# Editing a minibinder against a guanine phosphoribosyltransferase

The target was guanine phosphoribosyltransferase from *Spironucleus salmonicida*, possibly a single domain of this purine salvage enzyme.

Target sequence: MSTCKVTNRPISEITAGIRAQYNLKSNAHLLLTIEEVQFIVEKLARNIENHYKDIVTESNPLYIVGLLTGAYHIVSDITRRLSIPVRVSFIKVSSYQGTEQQDAKITGVTDEIRSAENVLIVDELWDTGNSVLAVQKLLKGGEICVAFAKDMGAVGTVKFLGNASLPDIWLLGYGLDCNGYGRNWPCVVYLNDQELAAVAQFRRELAIE

Starting binder, 79 residues: SRFRRFAEGLSPEAKAILAKVKVEEIQAILARLEVLTEMLAEAVAKGDDPEKEERLREIIRELIRELEETIEQLEETIS

The predicted pose of the binder on its target:
């Protein structure tokens, strides 16, 4: 049985905690252990360093711009592995209500970021890519780094792509959450459609709006 | 098998849901195997941790067995 090294608990115990809290009828499933996630992130950090080591300087560093809130894991893990000059910031991308995500609201972008020569936009998951692409468009540049992608759609657009083979299903852990739950877990698990529906119903029954 | 008898007792609608769940499980195992095989390839290339290599091989073997079982369950669900 795989164990989560950060919590010293079996992965099955972590997923059982999800079921107990959200009254799920079936198992949430382990997708990636902490060791597997850290392998992906370490490889991303090496690729980022190798790309930027001959480009950035102390006066012209790499500006790492993480997307709130989910990117806090990957930003911390990557930046602690870099030996090149970096500046770290976070911005918030909010989608508007409705069907058009073209008008995403982006807040937290400073003049320093807007003028930066070397920007790396970091998120934990490429689902549709809308958030990172909106930031890239706003900044008129910048490379993209994501730990995970749900399909091959990120290939060719994301310069620093961890794993592009994750299933198109709801993921939890490593910054990914369900109504705030699971975001801090160091591994990745998934919920099938029935489990996700049960979580959504459980949330409504608690009358939290 | 026990799984086959369970699946045979399901309504057609429940069978369709179960089949989708099994496909998702297969996809998850395959995604995990991709990461693990890359980890093994890197460990072999470094050559400095034979215990890690053997551990990774055993995990991969276990997942291959799980994949085969899940494929059989999918076949039993849709048959």
């Amino acid at each position: 049985m795989s164990t989560c090294k950060v919590t010293n608990r079996p992965i099955s115990e972590i997923t059982a905690g999800i079921r107990a809290q959200y009254n799920l009828k079936s198992n949430a499933h382990l997708l990636l252990t902490i060791e597997e996630v850290q392998f992906i992130v370490e490889k991303l950090a090496r690729n980022i360093e190798n790309h930027y080591k001959d480009i950035v300087t102390e006066s012209n560093p790499l500006y790492i711009v993480g997307l709130l809130t989910g990117a806090y894991h990957i930003v911390s893990d990557i930046t602690r592995r870099l030996s090149i000059p970096v500046r770290v910031s976070f911005i918030k991308v909010s989608s508007y209500q409705g069907t058009e995500q073209q008008d995403a609201k982006i807040t937290g972008v400073t003049d320093e970021i807007r003028s930066a020569e070397n920007v790396l936009i970091v998120d934990e998951l490429w689902d549709t890519g809308n958030s990172v692409l909106a930031v890239q468009k706003l900044l008129k540049g910048g490379e993209i780094c994501v730990a995970f992608a749900k399909d091959m759609g990120a290939v060719g657009t994301v310069k620093f792509l961890g794993n592009a083979s994750l299933p198109d299903i709801w993921l939890l852990g490593y910054g990914l959450d369900c109504n705030g739950y699971g975001r801090n877990w160091p591994c990745v698990v998934y919920l099938n459609d029935q489990e996700l529906a049960a979580v959504a119903q459980f949330r409504r029954e608690l009358a939290i709006e | 098998s026990r799984f086959r008898r369970f699946a045979e007792g399901l309504s057609p609608e429940a069978k369709a849901i179960l089949a989708k769940v099994k496909v998702e499980e297969i996809q998850a195992i395959l995604a995990r195997l991709e990461v693990l095989t890359e980890m093994l390839a890197e460990a072999v290339a470094k050559g400095d941790d034979p215990e890690k290599e053997e551990r990774l091989r055993e995990i991969i073997r276990e997942l291959i067995r799980e994949l085969e079982e899940t494929i059989e369950q999918l076949e039993e669900t849709i048959s």

The site combined a target helix bearing Glu35, Glu36, Phe39 and Lys43, strand residues Leu32 and Tyr190, and a loop running through Pro167. The binder laid its second helix across this surface. All structures and binding outcomes here were computed, and none was measured.

## Mutant 1: A28W/E38Y

Given A28W/E38Y, the model expected greatly diminished binding. Binder Ala28 had rested against target Tyr190, while Glu38 lay on target Phe39 and formed a salt bridge with Lys43. The mutant had no reliable placement. Tryptophan may have been too bulky, and tyrosine gave up a charge pair, but their effects could not be separated.

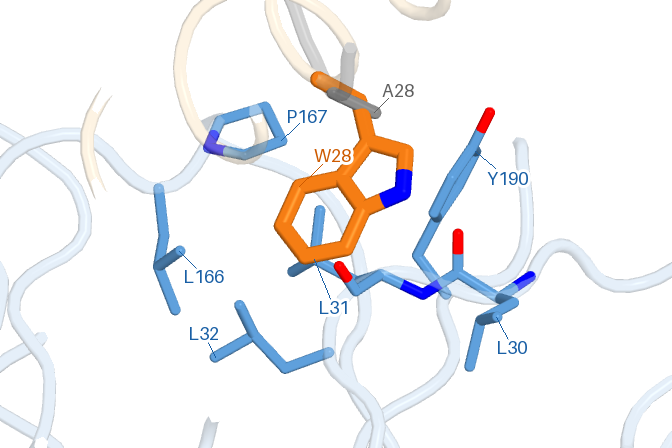
A28W overlaid on the earlier pose near target Leu31, Pro167 and Tyr190, with the old side chain gray, the new one orange and target residues blue. Each close-up shows one of several predicted models, with close polar atoms joined by dashes; the text follows the consensus of the predictions, so the two can differ.

## Mutant 2: R32A/E38M

In the R32A/E38M mutant, the predicted interaction was severely weakened. Binder Arg32 had formed a salt bridge with target Glu36 and a hydrogen bond with Ser2. Alanine can make neither, and methionine cannot replace the binder's charge pair with target Lys43. No convincing complex emerged, and either edit could have been responsible.

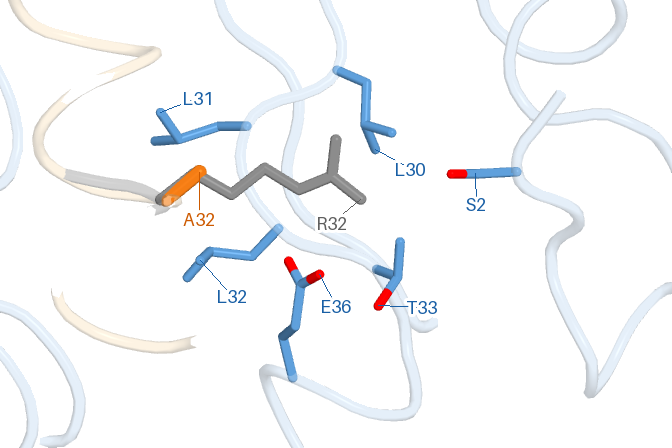
R32A overlaid on the earlier pose, with target Ser2, Leu32 and Glu36.

## Mutant 3: E25Q/R55L

E25Q/R55L was predicted to bind worse than the best design so far, still the starting binder. Its Glu25 had only grazed target His29 and Tyr190, and glutamine still grazed Tyr190. On the binder's third helix, Leu55 lost arginine's salt bridge to target Glu35 and found no lasting partner. That seemed the likelier cause, although it was not tested alone.

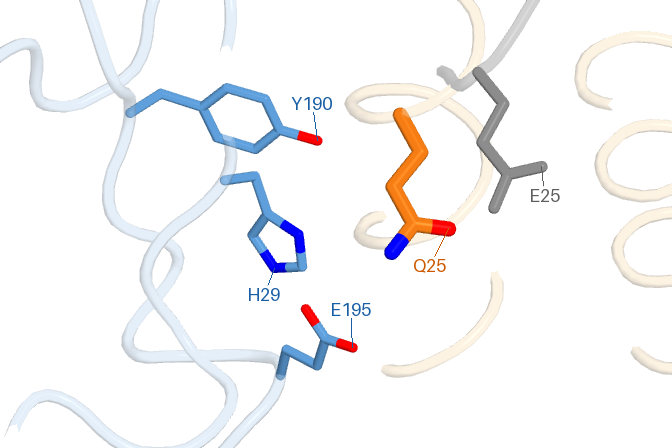
E25Q beside target His29, Tyr190 and Glu195.

## Mutant 4: E25D/Q27R

Edited by E25D/Q27R, the binder was expected to hold the target about as strongly. Binder Asp25 gained a hydrogen bond to target Tyr190, and Arg27 lay against target Pro167 as glutamine had. An exposed hydrogen bond competes with water, which may explain the lack of benefit. Neither edit was kept.

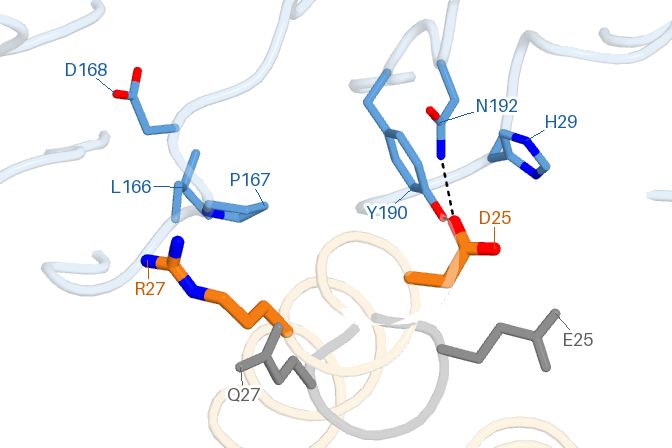
E25D and Q27R among target His29, Pro167, Tyr190 and Asn192.

## Mutant 5: M39E

With M39E, the model anticipated much poorer binding. Binder Met39 had nestled against target Glu35, Glu36 and Phe39, and the mutant could not be placed with confidence. Methionine can cover an aromatic ring and the carbon stems of glutamates. Putting another carboxylate there probably introduced repulsion and sacrificed that nonpolar contact.

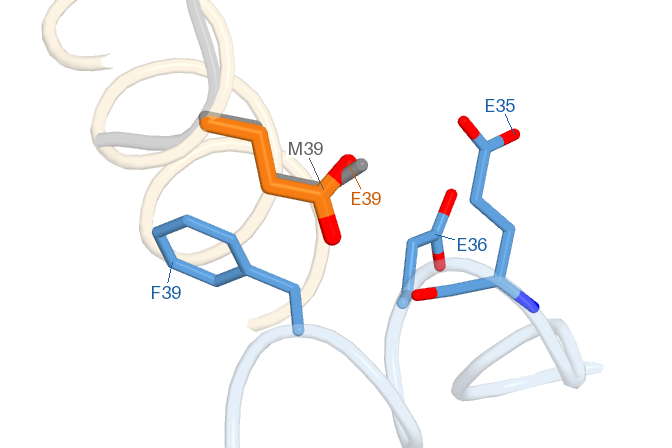
M39E overlaid on the earlier pose, with target Glu35, Glu36 and Phe39.

## Mutant 6: R32Q

R32Q greatly weakened the modelled interaction. The binder adopted a different pose, with Gln32 against target Met152 and Val155 instead of Ser2 and Glu36. Glutamine can donate hydrogen bonds but has no positive charge, suggesting that the salt bridge had helped fix the original orientation.

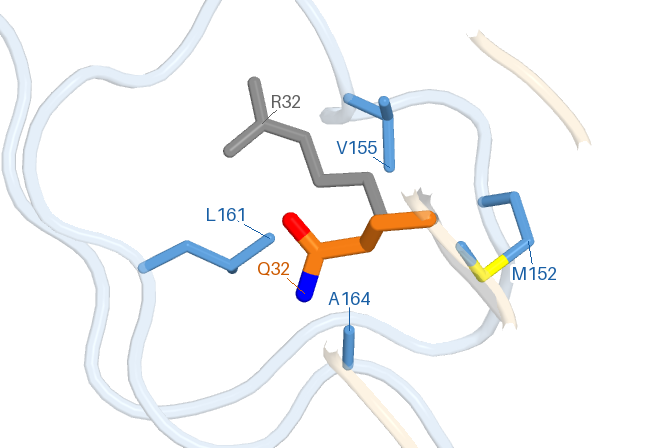
R32Q with the old binder overlaid on the new pose, near target Met152 and Val155.

## Mutant 7: R32E

The predicted interface of R32E was far worse than that of the best design so far. The edit replaced the binder's positive partner for target Glu36 with a like charge, and no dependable pose resulted. Repulsion plausibly contributed, though neutral glutamine had suggested that losing arginine was damaging enough.

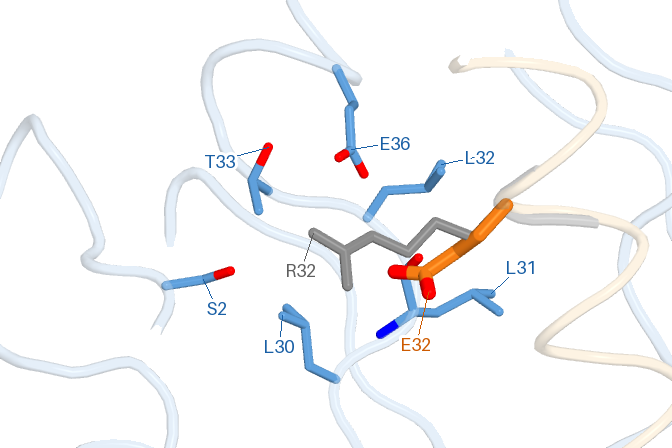
R32E overlaid on the earlier pose, with target Ser2, Thr33 and Glu36.

## Mutant 8: E42D

Carrying E42D, the binder was expected to bind more strongly. Binder Glu42 had touched target Phe39 and formed a salt bridge with Arg46. The shorter aspartate kept the ring contact but lost the bridge, so the contacts did not explain the gain. This mutant became the best design so far.

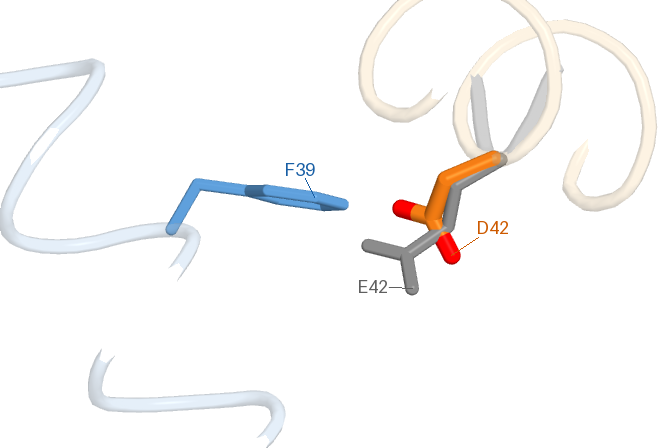
E42D beside target Phe39, with the old binder overlaid on the new pose.

## Mutant 9: R32E

Given R32E on the Asp42 background, the model again expected sharply diminished binding, with no credible pose. In this parent, binder Arg32 no longer hydrogen bonded to target Ser2 but still paired with Glu36. That pointed to the salt bridge as the important interaction.

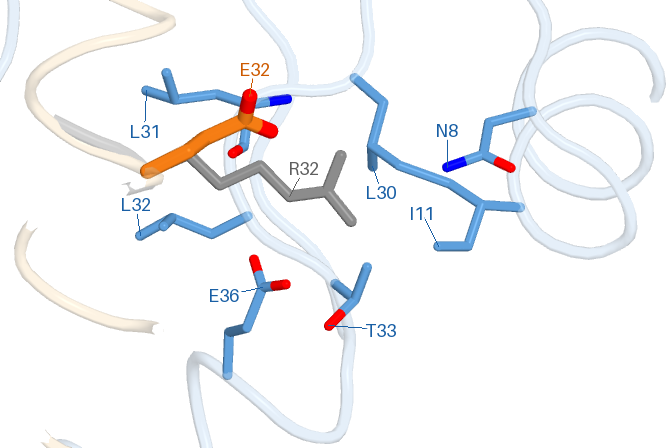
R32E overlaid on the earlier pose, with target Asn8, Ile11, Leu32 and Glu36.

## Mutant 10: A28D

In the A28D mutant, the computed interaction was far weaker. Binder Ala28 had sat against target Tyr190, and with aspartate the model could not settle on a complex. A larger, charged group would be hard to accommodate and hydrate there. Together with the earlier tryptophan double mutant, this suggested a snug space suited to a small nonpolar residue.

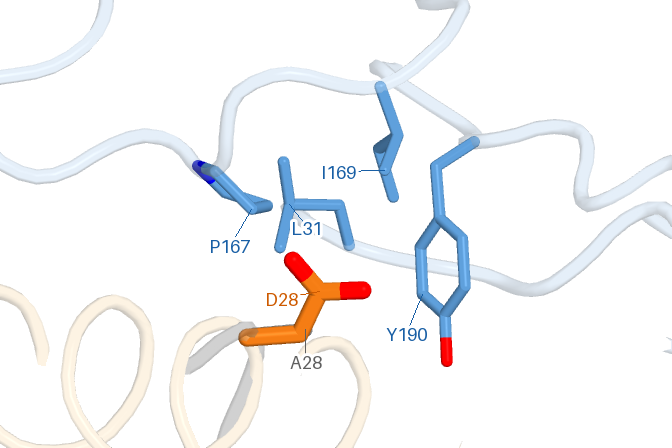
A28D overlaid on the earlier pose, with target Leu31, Pro167, Ile169 and Tyr190.

## Mutant 11: A31F

A31F was predicted to bind better than the best design so far. Binder Ala31 had touched target Ser165 and Leu166, whereas phenylalanine reached Leu31, Leu32, Asn163, Ala164 and Leu166. The pose shifted, and binder Arg32 also came against target Leu31. The ring apparently filled a leucine-lined hollow that a methyl group left largely vacant. The edit was carried forward with E42D.

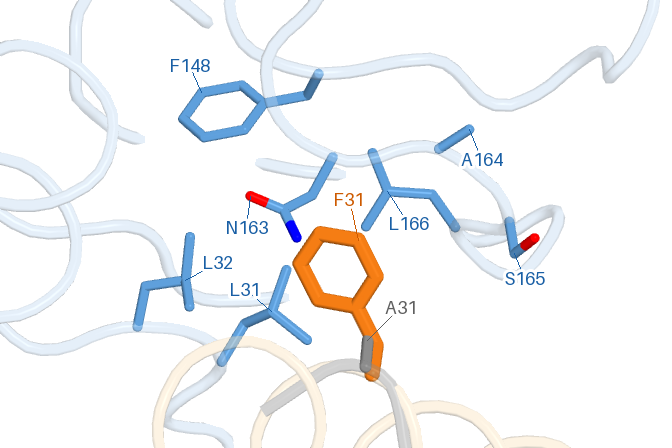
A31F among target Leu31, Leu32, Phe148, Asn163, Ala164 and Leu166.

## Mutant 12: E24N/E34D

Edited by E24N/E34D, the binder was expected to hold the target more tightly. Binder Glu24 had lain on target Ile169, close to the like charge of Asp193, while neutral Asn24 rested on Pro167. Binder Asp34 hydrogen bonded to target Asn163, which glutamate had only brushed.

Elsewhere, binder Phe6, Leu10 and Ile17 gained contacts with target Arg203, Val199 and Glu195, respectively, while binder Val35 left target Glu36. Charge relief, the hydrogen bond and the wider footprint could all have helped. Both edits were kept.

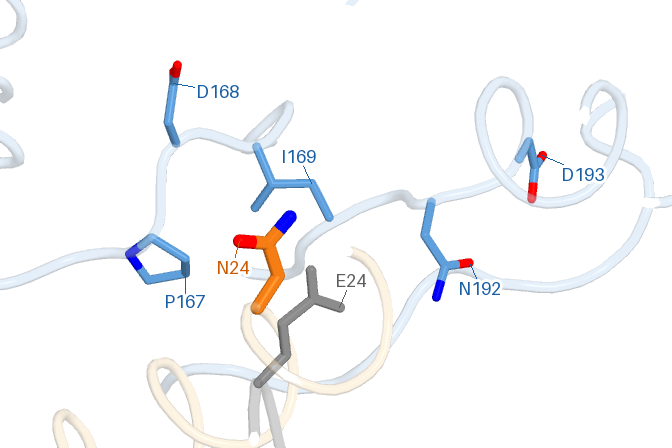
E24N near target Pro167, Ile169 and Asp193.

## Mutant 13: N24Q/V35T

With N24Q/V35T, the model expected diminished binding. Binder Gln24 traded target Pro167 for Ile169, Asn192 and a hydrogen bond to Asp193. Binder Thr35 kept valine's contacts with target Leu32 and Ile40, touched Glu36 and hydrogen bonded to Asn163.

The pose shifted, however. Binder Phe6, Leu10 and Ile17 lost their recent contacts, with Phe6 and Ile17 moving to target Tyr22. That displacement, or a hydroxyl in nonpolar surroundings, may have outweighed the hydrogen bonds. Neither edit could be singled out, and both were dropped.

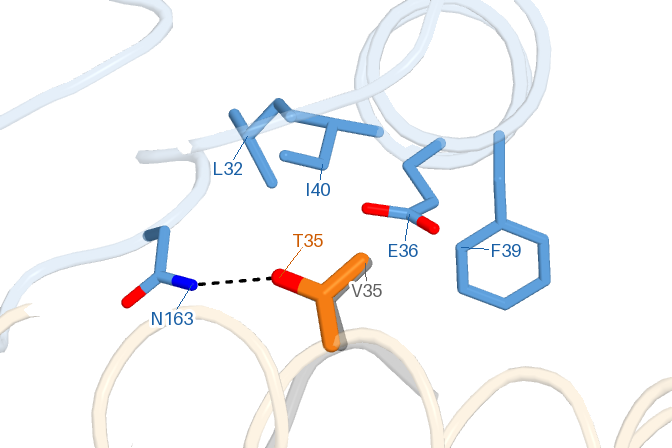
V35T among target Leu32, Glu36, Phe39, Ile40 and Asn163.

## Mutant 14: D34E

In the D34E mutant, the predicted interaction was essentially preserved. Binder Glu34 retained the hydrogen bond to target Asn163, and binder Val35 regained target Glu36. Since this reversed half of E24N/E34D without clear loss, E24N probably supplied most of that gain. Asp34 stayed.

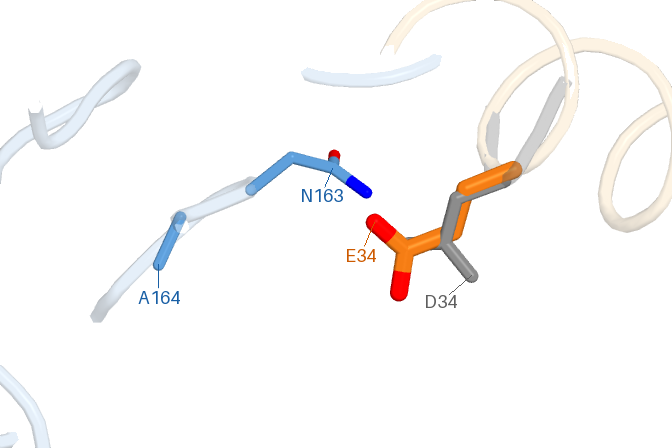
D34E beside target Asn163 and Ala164.

## Mutant 15: D49E

D49E was predicted to bind about as well as the best design so far. Neither acid at this binder loop position made lasting contact with the target, so little change was chemically reasonable. Binder Asn24 picked up target Ile169 without evident benefit, and the edit was not kept.

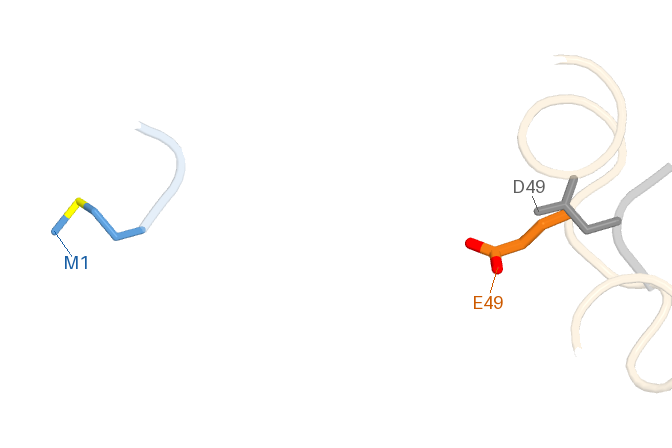
D49E with target Met1.

## What this target wants from a binder

The best design overall was mutant 12, carrying E24N/A31F/E34D/E42D. It had a confidently modelled interface and far better predicted binding than the start.

Final sequence: SRFRRFAEGLSPEAKAILAKVKVNEIQAILFRLDVLTEMLADAVAKGDDPEKEERLREIIRELIRELEETIEQLEETIS

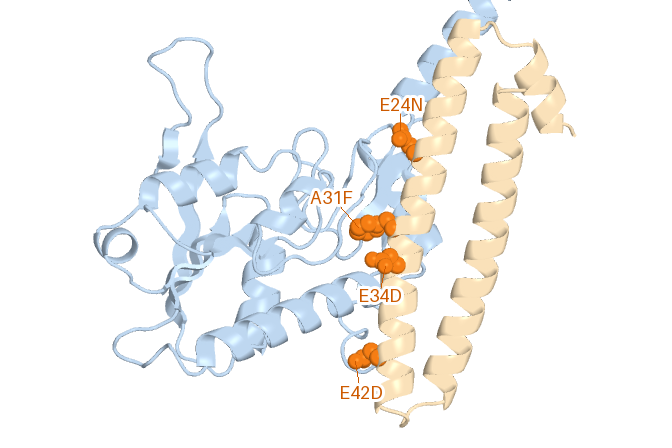
The final complex, with the target pale blue, the binder pale orange and side chains that differ from the start as orange spheres.

The predictions favored a second helix with a nonpolar center: small Ala28 against target Tyr190, aromatic Phe31 among the target's leucines, and Met39 over target Glu35, Glu36 and Phe39. Binder Val35 on target Leu32 and Ile40 fitted this pattern, though it was never edited alone. Binder Leu10 and Ile17 extended the modelled interface along the target helix bearing Val199 and Phe202.

Around that center, they favored binder Arg32 paired with target Glu36 and, less certainly, Arg55 paired with target Glu35 and neutral Asn24 in place of an acid near target Asp193. Either acid served at binder positions 34 and 49, while aspartate was preferred at 42.

The clearest things to avoid were acids at binder positions 28, 32 and 39, and the loss of Arg32. Extra hydrogen bonds did not reliably improve predicted binding, whereas filling the hydrophobic hollow at binder position 31 did.